Substitutions in an antibody Fv modelled against an Immunity protein 35 domain-containing protein

The starting design was an antibody Fv that sat with both chains against a short helical region and the neighbouring strands and loops of its target, an Immunity protein 35 domain-containing protein.

Target sequence: MLFQDAYEAAQRYLDEHMRSTHKMEIVVASCAEYPGAWVFGYNTRRFLADGDLMATLVGNGPVVVPKDGGAIYLGSSASPIADQLA

Starting design: VH: QVQLQQSGPRLVRPSQTLSLTCAISGDSGSSSYSDYSWIRQSPSRGLEWLGRTAIGENRRNDYAVSVKSRITVNPDTSRNQFTLQLNSVTPEDTALYYCARLHLGYGLGSPAFGYWGQGTLVTVSS VL: QSALTQPASVSGSPGQSITISCTGTSSNIGGYDFVSWYQQHPDKAPKVLLYEVNKRASGVSSRFSGSKSGNTASLTISGLQAEDQADYHCSSPANSTSFVFGGGTKLTVL

Backbone model:
């Protein structure tokens, strides 16, 4: 799976599950590649651009895109994703 | 693992400037956003947030009202560190000073102080 | 005077449960779900226990739990153990730019 395919899948996931119900603009802010998955961090543009503490998302675990075509899911925000994927 | 190491003088005379440095090592710079604070602790006031420097698309600094006229927090991203300067100190500024970093996890949210320096006891006395 | 109010001390016996309160205002604790709790042993830096009201930091025992109702957040420690003896601090963002802490609670395990 190429990065572009994973990125587009993550964006569609955010459109369907996050942006449809959230008032602020949500943007992808990080990407990490793991042996079995691509992992995308996200938050509001207001937080990531301007440091507005009241704009940060609550409980936003990263988007995990499995390379084998498995279902896209949210990882836990409570621990490093590397520990969850091991 | 992110680690914060503090340095600076431990004795400062009244009316002088208190200056402390916090050096960041480990997994720093893996995120598009970082947020660092200075926090002090005294027996009479407990933990007291003093100010922050936030480094995202834009940079911003914010300070507690109680010290706003005397404080500066400066990032030095080329040296992976940041500093505190507190001007015109009095004995009321005697405290244990900590630097701290927000832990945002891989979701890049959850504003909690996940990483702390070892602390520096600063005494303001003549 | 701390912006967030905590009891100065709490005590309990091994095996018991205790609760530490943290009361703020609608501008901080009551307005948002960003309460965090820190444990501090003597001569050590604070260590994050909970964030987002009730989420445990990595490596924190499930004996630690958190909740919030209105302007009051609570830390509950179940199955109290000797090593839980420490100071406990709550914190919250106070607005878009700043943070506040509670005055701290000394927990004694008898």
């Amino acid at each position: 799976m190429l990065f572009q395919d994973a990125y587009e899948a993550a964006q569609r996931y955010l459109d369907e599950h996050m942006r449809s119900t959230h008032k602020m603009e949500i943007v992808v802010a990080s990407c990490a590649e793991y042996p079995g998955a691509w992992v995308f961090g996200y938050n509001t543009r207001r937080f990531l651009a301007d440091g507005d503490l009241m704009a940060t998302l609550v409980g936003n675990g990263p988007v995990v895109v499995p390379k084998d075509g498995g279902a896209i899911y949210l990882g836990s925000s409570a621990s490093p994703i590397a520990d969850q994927l091991a | 693992q992110v680690q914060l190491q503090q340095s600076g003088p431990r004795l400062v005379r009244p009316s002088q400037t208190l200056s402390l440095t916090c050096a960041i090592s480990g997994d720093s710079g893996s995120s598009s956003y970082s947020d660092y604070s200075w926090i002090r602790q005294s027996p009479s006031r407990g933990l007291e947030w003093l100010g922050r420097t936030a480094i995202g698309e834009n940079r911003r600094n914010d300070y507690a009202v109680s010290v706003k006229s005397r404080i500066t927090v400066n990032p030095d991203t080329s040296r992976n560190q940041f500093t505190l300067q507190l001007n015109s100190v009095t004995p009321e500024d005697t405290a244990l000073y900590y630097c701290a970093r927000l832990h945002l996890g891989y979701g890049l949210g959850s504003p909690a102080f996940g990483y702390w320096g070892q602390g520096t006891l600063v005494t303001v006395s003549s | 005077q701390s912006a967030l109010t905590q009891p100065a001390s709490v005590s309990g016996s091994p095996g018991q449960s205790i609760t530490i309160s943290c009361t703020g205002t609608s501008s901080n604790i009551g307005g948002y779900d960003f309460v965090s709790w820190y444990q501090q042993h003597p001569d050590k830096a604070p260590k994050v226990l909970l964030y987002e009201v009730n989420k445990r930091a990595s490596g924190v025992s499930s004996r630690f739990s958190g909740s919030k109702s209105g302007n009051t957040a609570s830390l509950t420690i179940s199955g109290l153990q000797a090593e839980d003896q420490a100071d406990y601090h709550c914190s919250s963002p106070a607005n878009s730019t700043s943070f506040v802490f509670g005055g701290g609670t000394k927990l004694t395990v008898l």

Every structure and binding effect described here was predicted by computation, not measured. Residues are numbered sequentially along each chain, not by an antibody scheme.

Heavy-chain CDR-H1 and CDR-H2 lay along the target's largely helical stretch from Phe47 to Leu53, while CDR-H3 reached across to the strands around Ala29 and Gly41. The light-chain loops covered target Leu53, Met54, Thr56 and Val58. Each variant was made from, and compared with, the best design so far, called the working design.

1. Light-chain Tyr32→Arg replaced a CDR-L1 ring that rested on target Met54. Predicted binding was improved, and this became the working design. The arginine kept that contact and added hydrogen bonds to the backbone of target Met54 and Thr56. Light-chain Ser96 also gained a hydrogen bond to target Asp52, although heavy-chain Leu108 lost its strand contacts. A flexible donor may have suited the exposed backbone, or the site may simply have preferred a non-aromatic side chain.

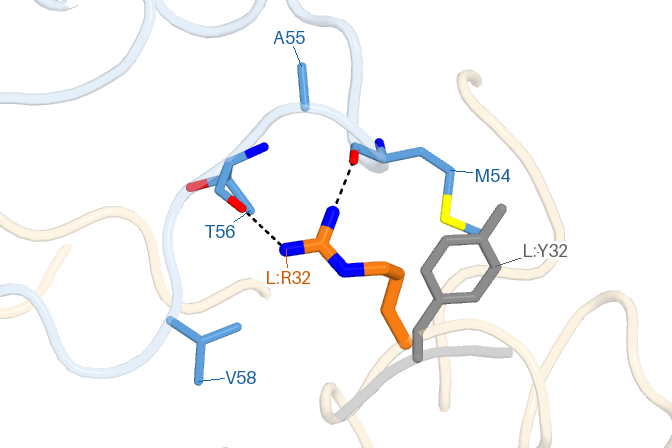
Light-chain Tyr32→Arg beside target Met54, Thr56 and Val58, with the old side chain gray, the new one orange and target residues blue. Here and below, any dashes link polar atoms that lie close in one sampled model; the text counts only contacts that most of the models share.

2. Light-chain Ser96→Val altered a CDR-L3 residue that hydrogen-bonded to target Asp52 and paired backbone to backbone with Leu53. The variant scored below the working design. The backbone pairing survived, but valine only leaned against Asp52. Putting a hydrophobic group where a hydroxyl had served a carboxylate was the likely cost.

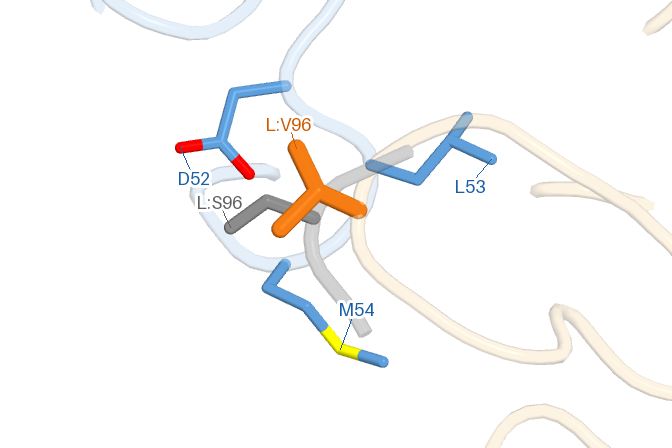
Light-chain Ser96→Val with target Asp52, Leu53 and Met54.

3. Heavy-chain His103→Gly and Tyr106→Phe came together in CDR-H3, where the histidine had no lasting target contact and the tyrosine lay on target Ser79 and Pro80. Predicted binding was essentially unchanged, and neither was kept. Gly103 stayed unengaged, while Phe106 settled among target residues including Val39, Phe40, Pro62 and Ile81. Its broader hydrophobic contact brought no net gain, possibly because glycine loosened the loop.

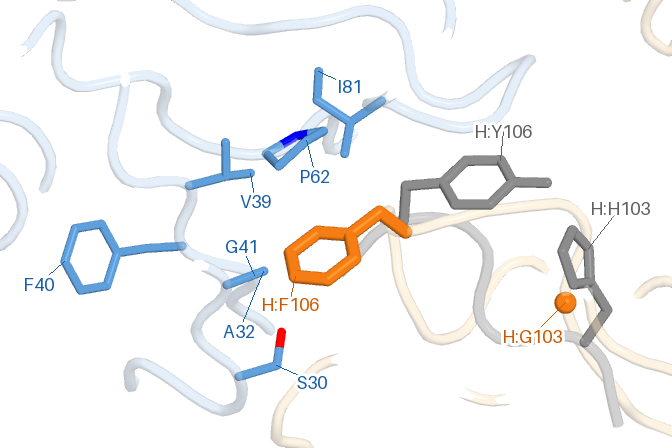
Heavy-chain Tyr106→Phe and His103→Gly with target Val39, Phe40, Pro62 and Ile81.

4. Heavy-chain Gly107→Ser added a side chain where CDR-H3 only grazed target Gly41, Tyr42 and Asn60. It scored about level with the working design, so glycine stayed. The serine met Asn60 and hydrogen-bonded to its backbone, but such a bond may do little more than replace one to water.

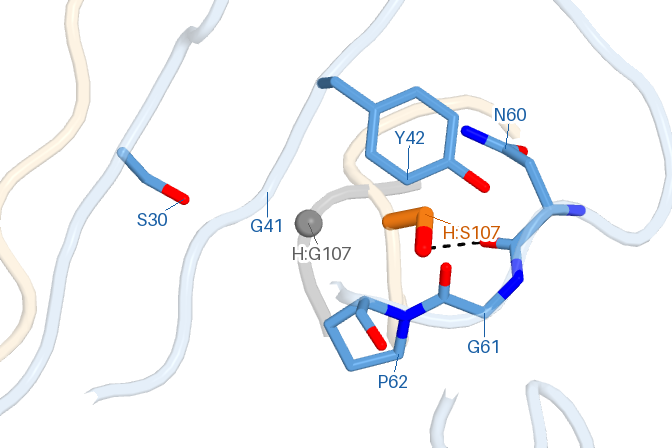
Heavy-chain Gly107→Ser near target Gly41, Tyr42 and Asn60.

5. Heavy-chain Arg60→Lys was paired with heavy-chain Gly109→Ile. The CDR-H2 arginine had bonded to the backbone of target Asp50 and touched Gly51, and the CDR-H3 glycine had bonded through its own backbone to target Thr56. The modelled interaction was about as strong as before, and the pair was dropped. Lysine held no steady contact, whereas isoleucine reached target Phe47 and heavy-chain Arg59 took up contact with Ala49 to Gly51. Gains and losses may have cancelled.

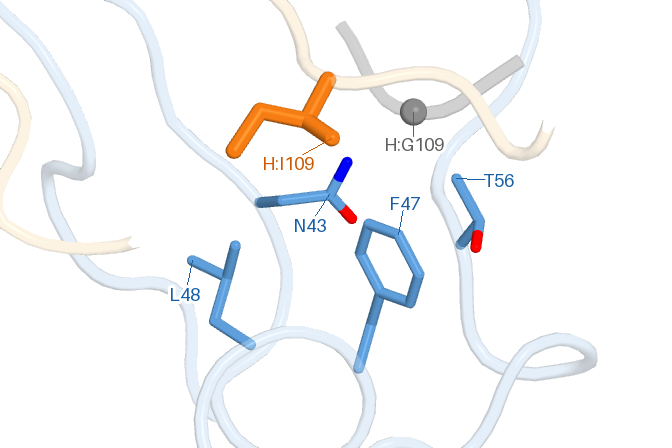
Heavy-chain Gly109→Ile with target Phe47, Leu48 and Thr56.

6. Heavy-chain Leu108→Ile moved the branch point of a CDR-H3 side chain then touching target Ser77. Predicted binding hardly moved, and leucine was retained. Isoleucine lay against target Ala29 instead, while heavy-chain Tyr106 took over Ser77, which looked like an even exchange.

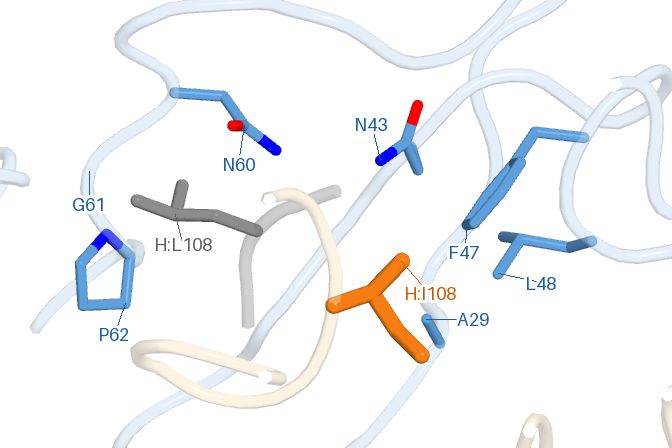
Heavy-chain Leu108→Ile with target Ala29, Asn43 and Phe47.

7. Heavy-chain Tyr33→Leu removed a CDR-H1 ring that lay across target Phe47, Leu48 and Gly51. The modelled interface deteriorated. Leucine reached only target Ala29, and heavy-chain Glu57 and Arg60 lost contacts along Ala49 to Gly51. The broad ring probably covered the helix, and supported neighbouring CDR-H2, better than leucine could.

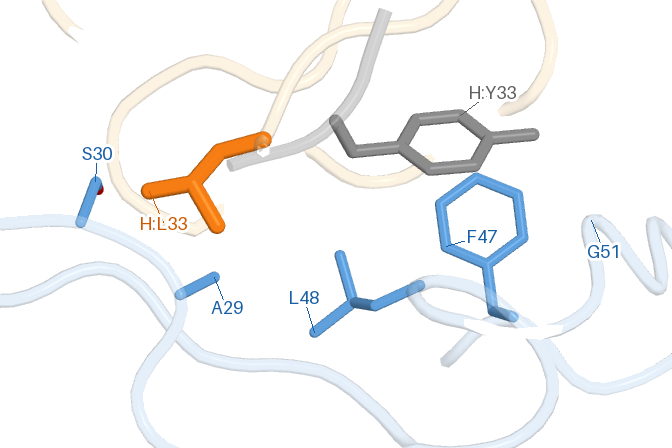
Heavy-chain Tyr33→Leu with target Ala29, Phe47, Leu48 and Gly51.

8. Light-chain Phe34→Leu exchanged the CDR-L1 ring on target Thr56 and Val58 for a smaller aliphatic group. The variant was superior by the score and became the working design. Leucine touched the same residues, and heavy-chain Leu108 recovered its backbone hydrogen bond to target Asn43. With its partners unchanged, an easier fit against these β-branched side chains was a plausible explanation.

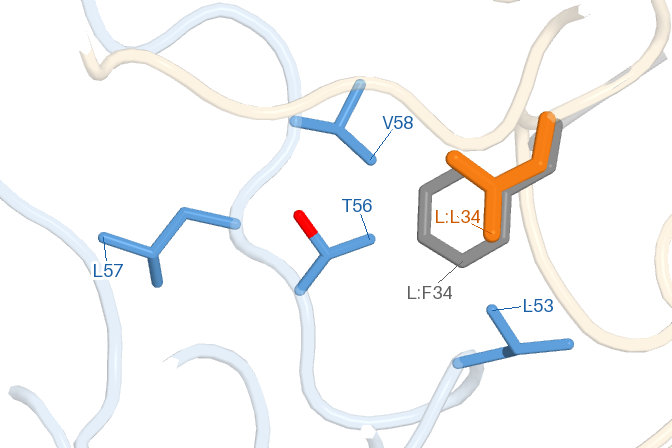
Light-chain Phe34→Leu beside target Thr56 and Val58.

9. Heavy-chain Leu102→Asp and Gly109→Pro changed CDR-H3 residues with only glancing contacts, the leucine with target Leu53 and the glycine with Asn43, Phe47, Thr56 and Leu57. The modelled interaction got stronger, and both were carried forward. Asp102 made no consistent contact, while Pro109 sat against target Phe47 and Leu48. Heavy-chain Tyr106 gained contact with target Pro62 and a bond to the Ser76 backbone, although CDR-H2 lost contacts, including a salt bridge to target Arg45. Proline may have stiffened the loop while supplying a hydrophobic face, but neither substitution was tested alone.

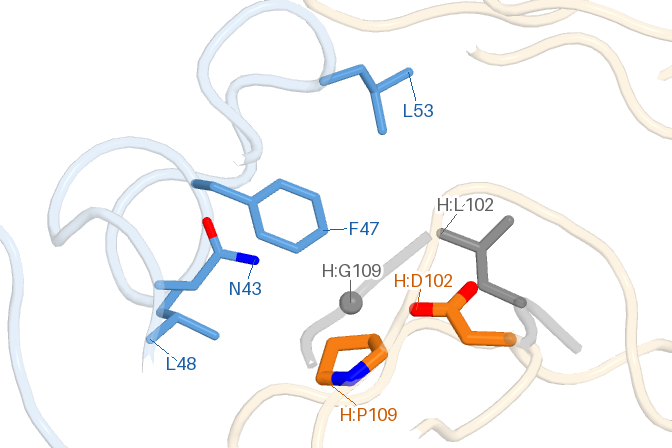
Heavy-chain Gly109→Pro and Leu102→Asp with target Phe47, Leu48 and Leu53.

10. Light-chain Asp33→Ser removed a charge from a CDR-L1 position that just brushed target Val58. Predicted binding was reduced, so aspartate remained. Serine brushed Val58 in the same way, and the contacts did not explain the loss.

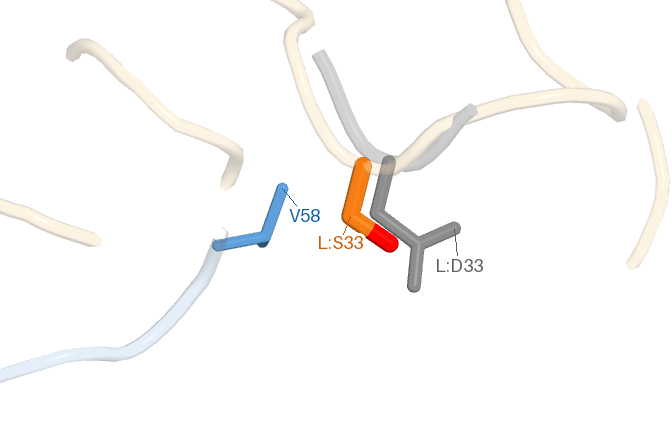
Light-chain Asp33→Ser near target Val58.

11. Light-chain Arg32→Ile replaced the side chain that lay on target Met54 and bonded to the backbone of Met54 and Thr56. The variant was neither clearly superior nor inferior by the score, and arginine stayed. Isoleucine made nonpolar contact with Met54 and Val58, while heavy-chain Tyr106 shifted towards target Ala78 to Pro80. The arginine's hydrogen bonds therefore seemed replaceable by aliphatic packing.

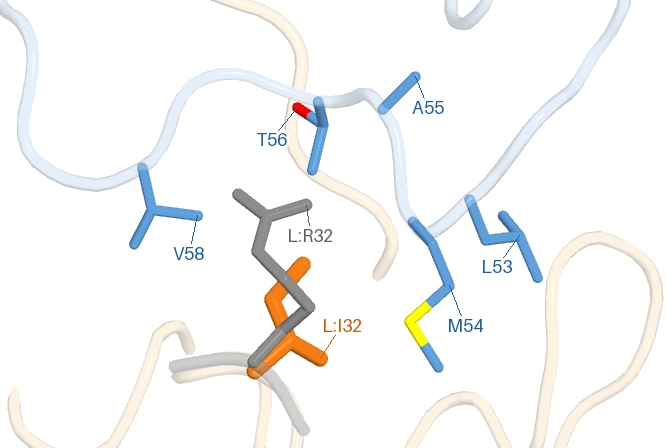
Light-chain Arg32→Ile with target Met54, Thr56 and Val58.

12. Heavy-chain Leu108→Val came with heavy-chain Ser110→Thr. The leucine by now covered target Ala29, Ser30, Gly41 and Tyr42, and the serine had no regular partner. Predicted binding stayed much the same, and neither was adopted. Valine lay against target Tyr42 and Asn60 to Pro62, with threonine skimming Phe47. Position 108 appeared to tolerate different aliphatic shapes by finding them different partners.

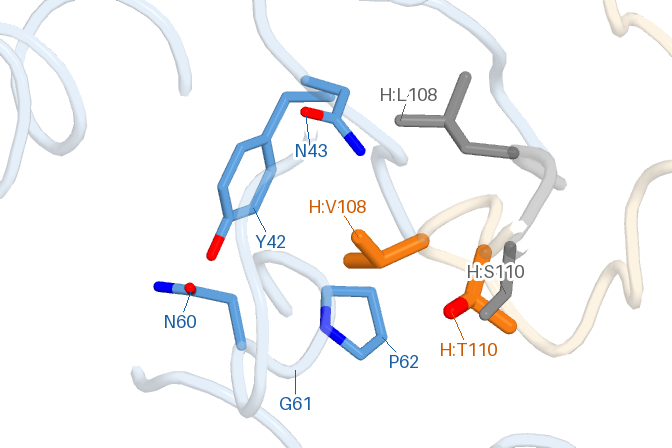
Heavy-chain Leu108→Val and Ser110→Thr, with the old binder laid onto the new pose, near target Tyr42, Asn60 and Pro62.

13. Heavy-chain Pro109→Gly and light-chain Leu34→Phe restored the starting residues where proline met target Phe47 and Leu48 and leucine met Thr56 and Val58. This variant scored far below the working design. Glycine traded the helix packing for a backbone bond to Thr56, phenylalanine kept the leucine's partners, and heavy-chain Tyr106 lost its bonds to target Ser30 and Ser76. The damage could not be apportioned, but heavy-chain Asp102, still present, was apparently not enough to preserve the earlier gains.

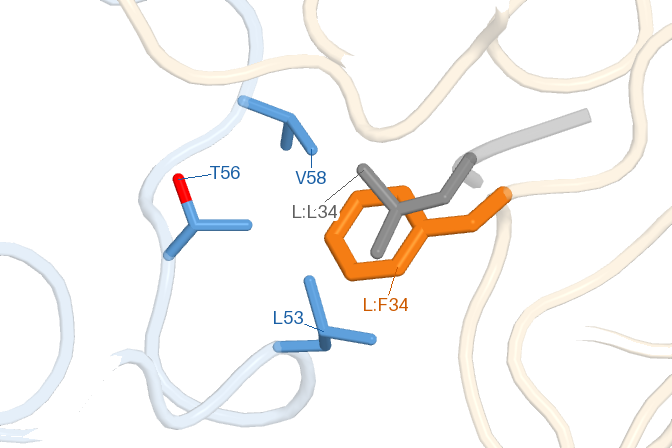
Light-chain Leu34→Phe with target Leu53, Thr56 and Val58.

14. Heavy-chain Arg59→Trp put a large ring at a CDR-H2 position touching target Ala49 and Gly51. The modelled interface held roughly steady, and the substitution was not taken up. Tryptophan found no stable contact, but heavy-chain Tyr33 returned to target Phe47 and Gly51, and heavy-chain Glu57 regained the salt bridge to target Arg45. These neighbours may have compensated.

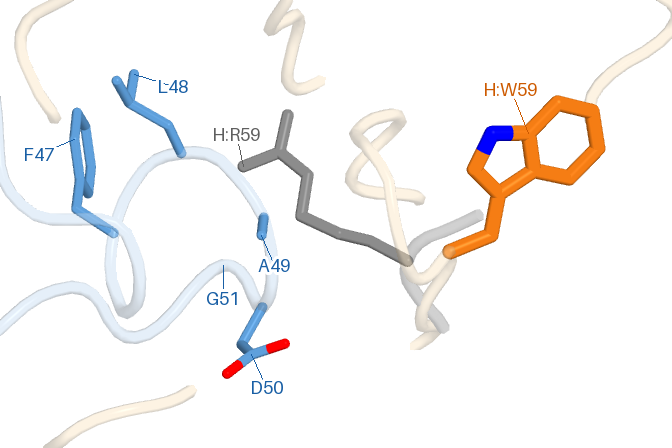
Heavy-chain Arg59→Trp near target Ala49, Asp50 and Gly51.

15. Light-chain Leu34→Trp and Ser96→Ile enlarged both the residue on target Thr56 and Val58 and the one bonded to target Asp52 and Leu53. Predicted binding was sharply reduced. The complex could not be modelled reliably enough to read new contacts. Crowding at 34 and loss of the hydroxyl at 96 would both agree with the earlier single substitutions, though either could have dominated.

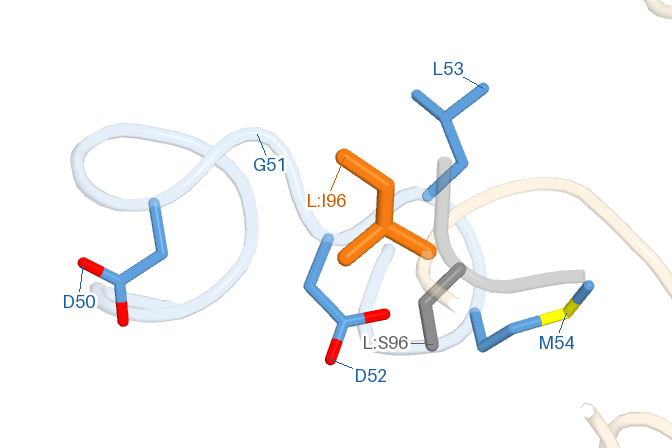
Light-chain Ser96→Ile with target Asp52, Leu53 and Met54.

16. Heavy-chain Tyr106→Trp was combined with light-chain Phe99→Met. The tyrosine had rested on target Pro62 and Ile81 and hydrogen-bonded with Ser30 and Ser76, while the CDR-L3 phenylalanine lay on target Leu53. The pair was inferior by the score and was discarded. Tryptophan held no lasting contact, and although methionine still touched Leu53, heavy-chain Arg52 let go of target Gly51 and Leu53. A poor fit for the larger ring seemed likely, but the methionine may also have contributed.

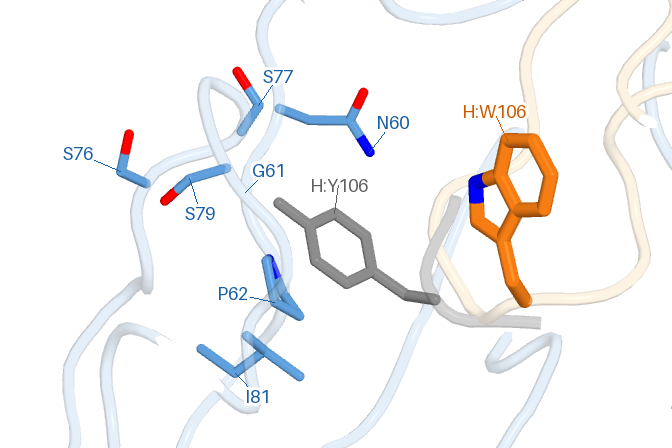
Heavy-chain Tyr106→Trp with target Pro62, Ser76 and Ile81.

The best design overall was variant 9, carrying light-chain Tyr32→Arg and Phe34→Leu with heavy-chain Leu102→Asp and Gly109→Pro. It scored far above the starting design, and its interface was predicted with moderate confidence.

Final design: VH: QVQLQQSGPRLVRPSQTLSLTCAISGDSGSSSYSDYSWIRQSPSRGLEWLGRTAIGENRRNDYAVSVKSRITVNPDTSRNQFTLQLNSVTPEDTALYYCARDHLGYGLPSPAFGYWGQGTLVTVSS VL: QSALTQPASVSGSPGQSITISCTGTSSNIGGRDLVSWYQQHPDKAPKVLLYEVNKRASGVSSRFSGSKSGNTASLTISGLQAEDQADYHCSSPANSTSFVFGGGTKLTVL

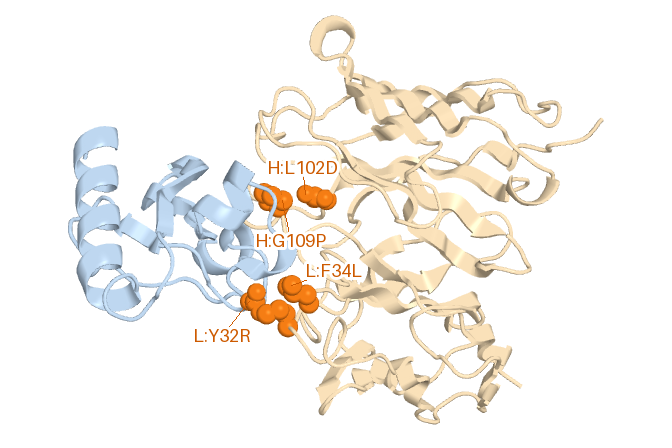
The whole final complex, with the target pale blue, the binder pale orange and the side chains that differ from the start as orange spheres.

Against this target, the predictions favored compact hydrophobic cover from Phe47 to Val58, edged with hydrogen bonds. On the Phe47 and Leu48 helix, that meant tyrosine rather than leucine at heavy-chain 33, alongside heavy-chain Pro111 and Pro109, the latter introduced only together with Asp102. Heavy-chain Arg52 and light-chain Pro93 and Phe99 gathered around target Leu53, and neighbouring Asp52 favored a small hydrogen-bonding residue, serine, at light-chain 96. Target Thr56 and Val58 preferred leucine at light-chain 34, flanked by aspartate at 33 and either arginine or isoleucine at 32. Over the target's strands and adjacent loops, the models accepted tyrosine or phenylalanine at heavy-chain 106 and a branched aliphatic residue at 108.

The predictions argued against aromatic bulk at light-chain 34, β-branched hydrophobic residues at light-chain 96 and serine at light-chain 33. Less certainly, because the losses came from paired substitutions, they also disfavored glycine at heavy-chain 109, tryptophan at heavy-chain 106 and methionine at light-chain 99. Extra contacts alone were a poor guide, since several variants gained them with no improvement in predicted binding.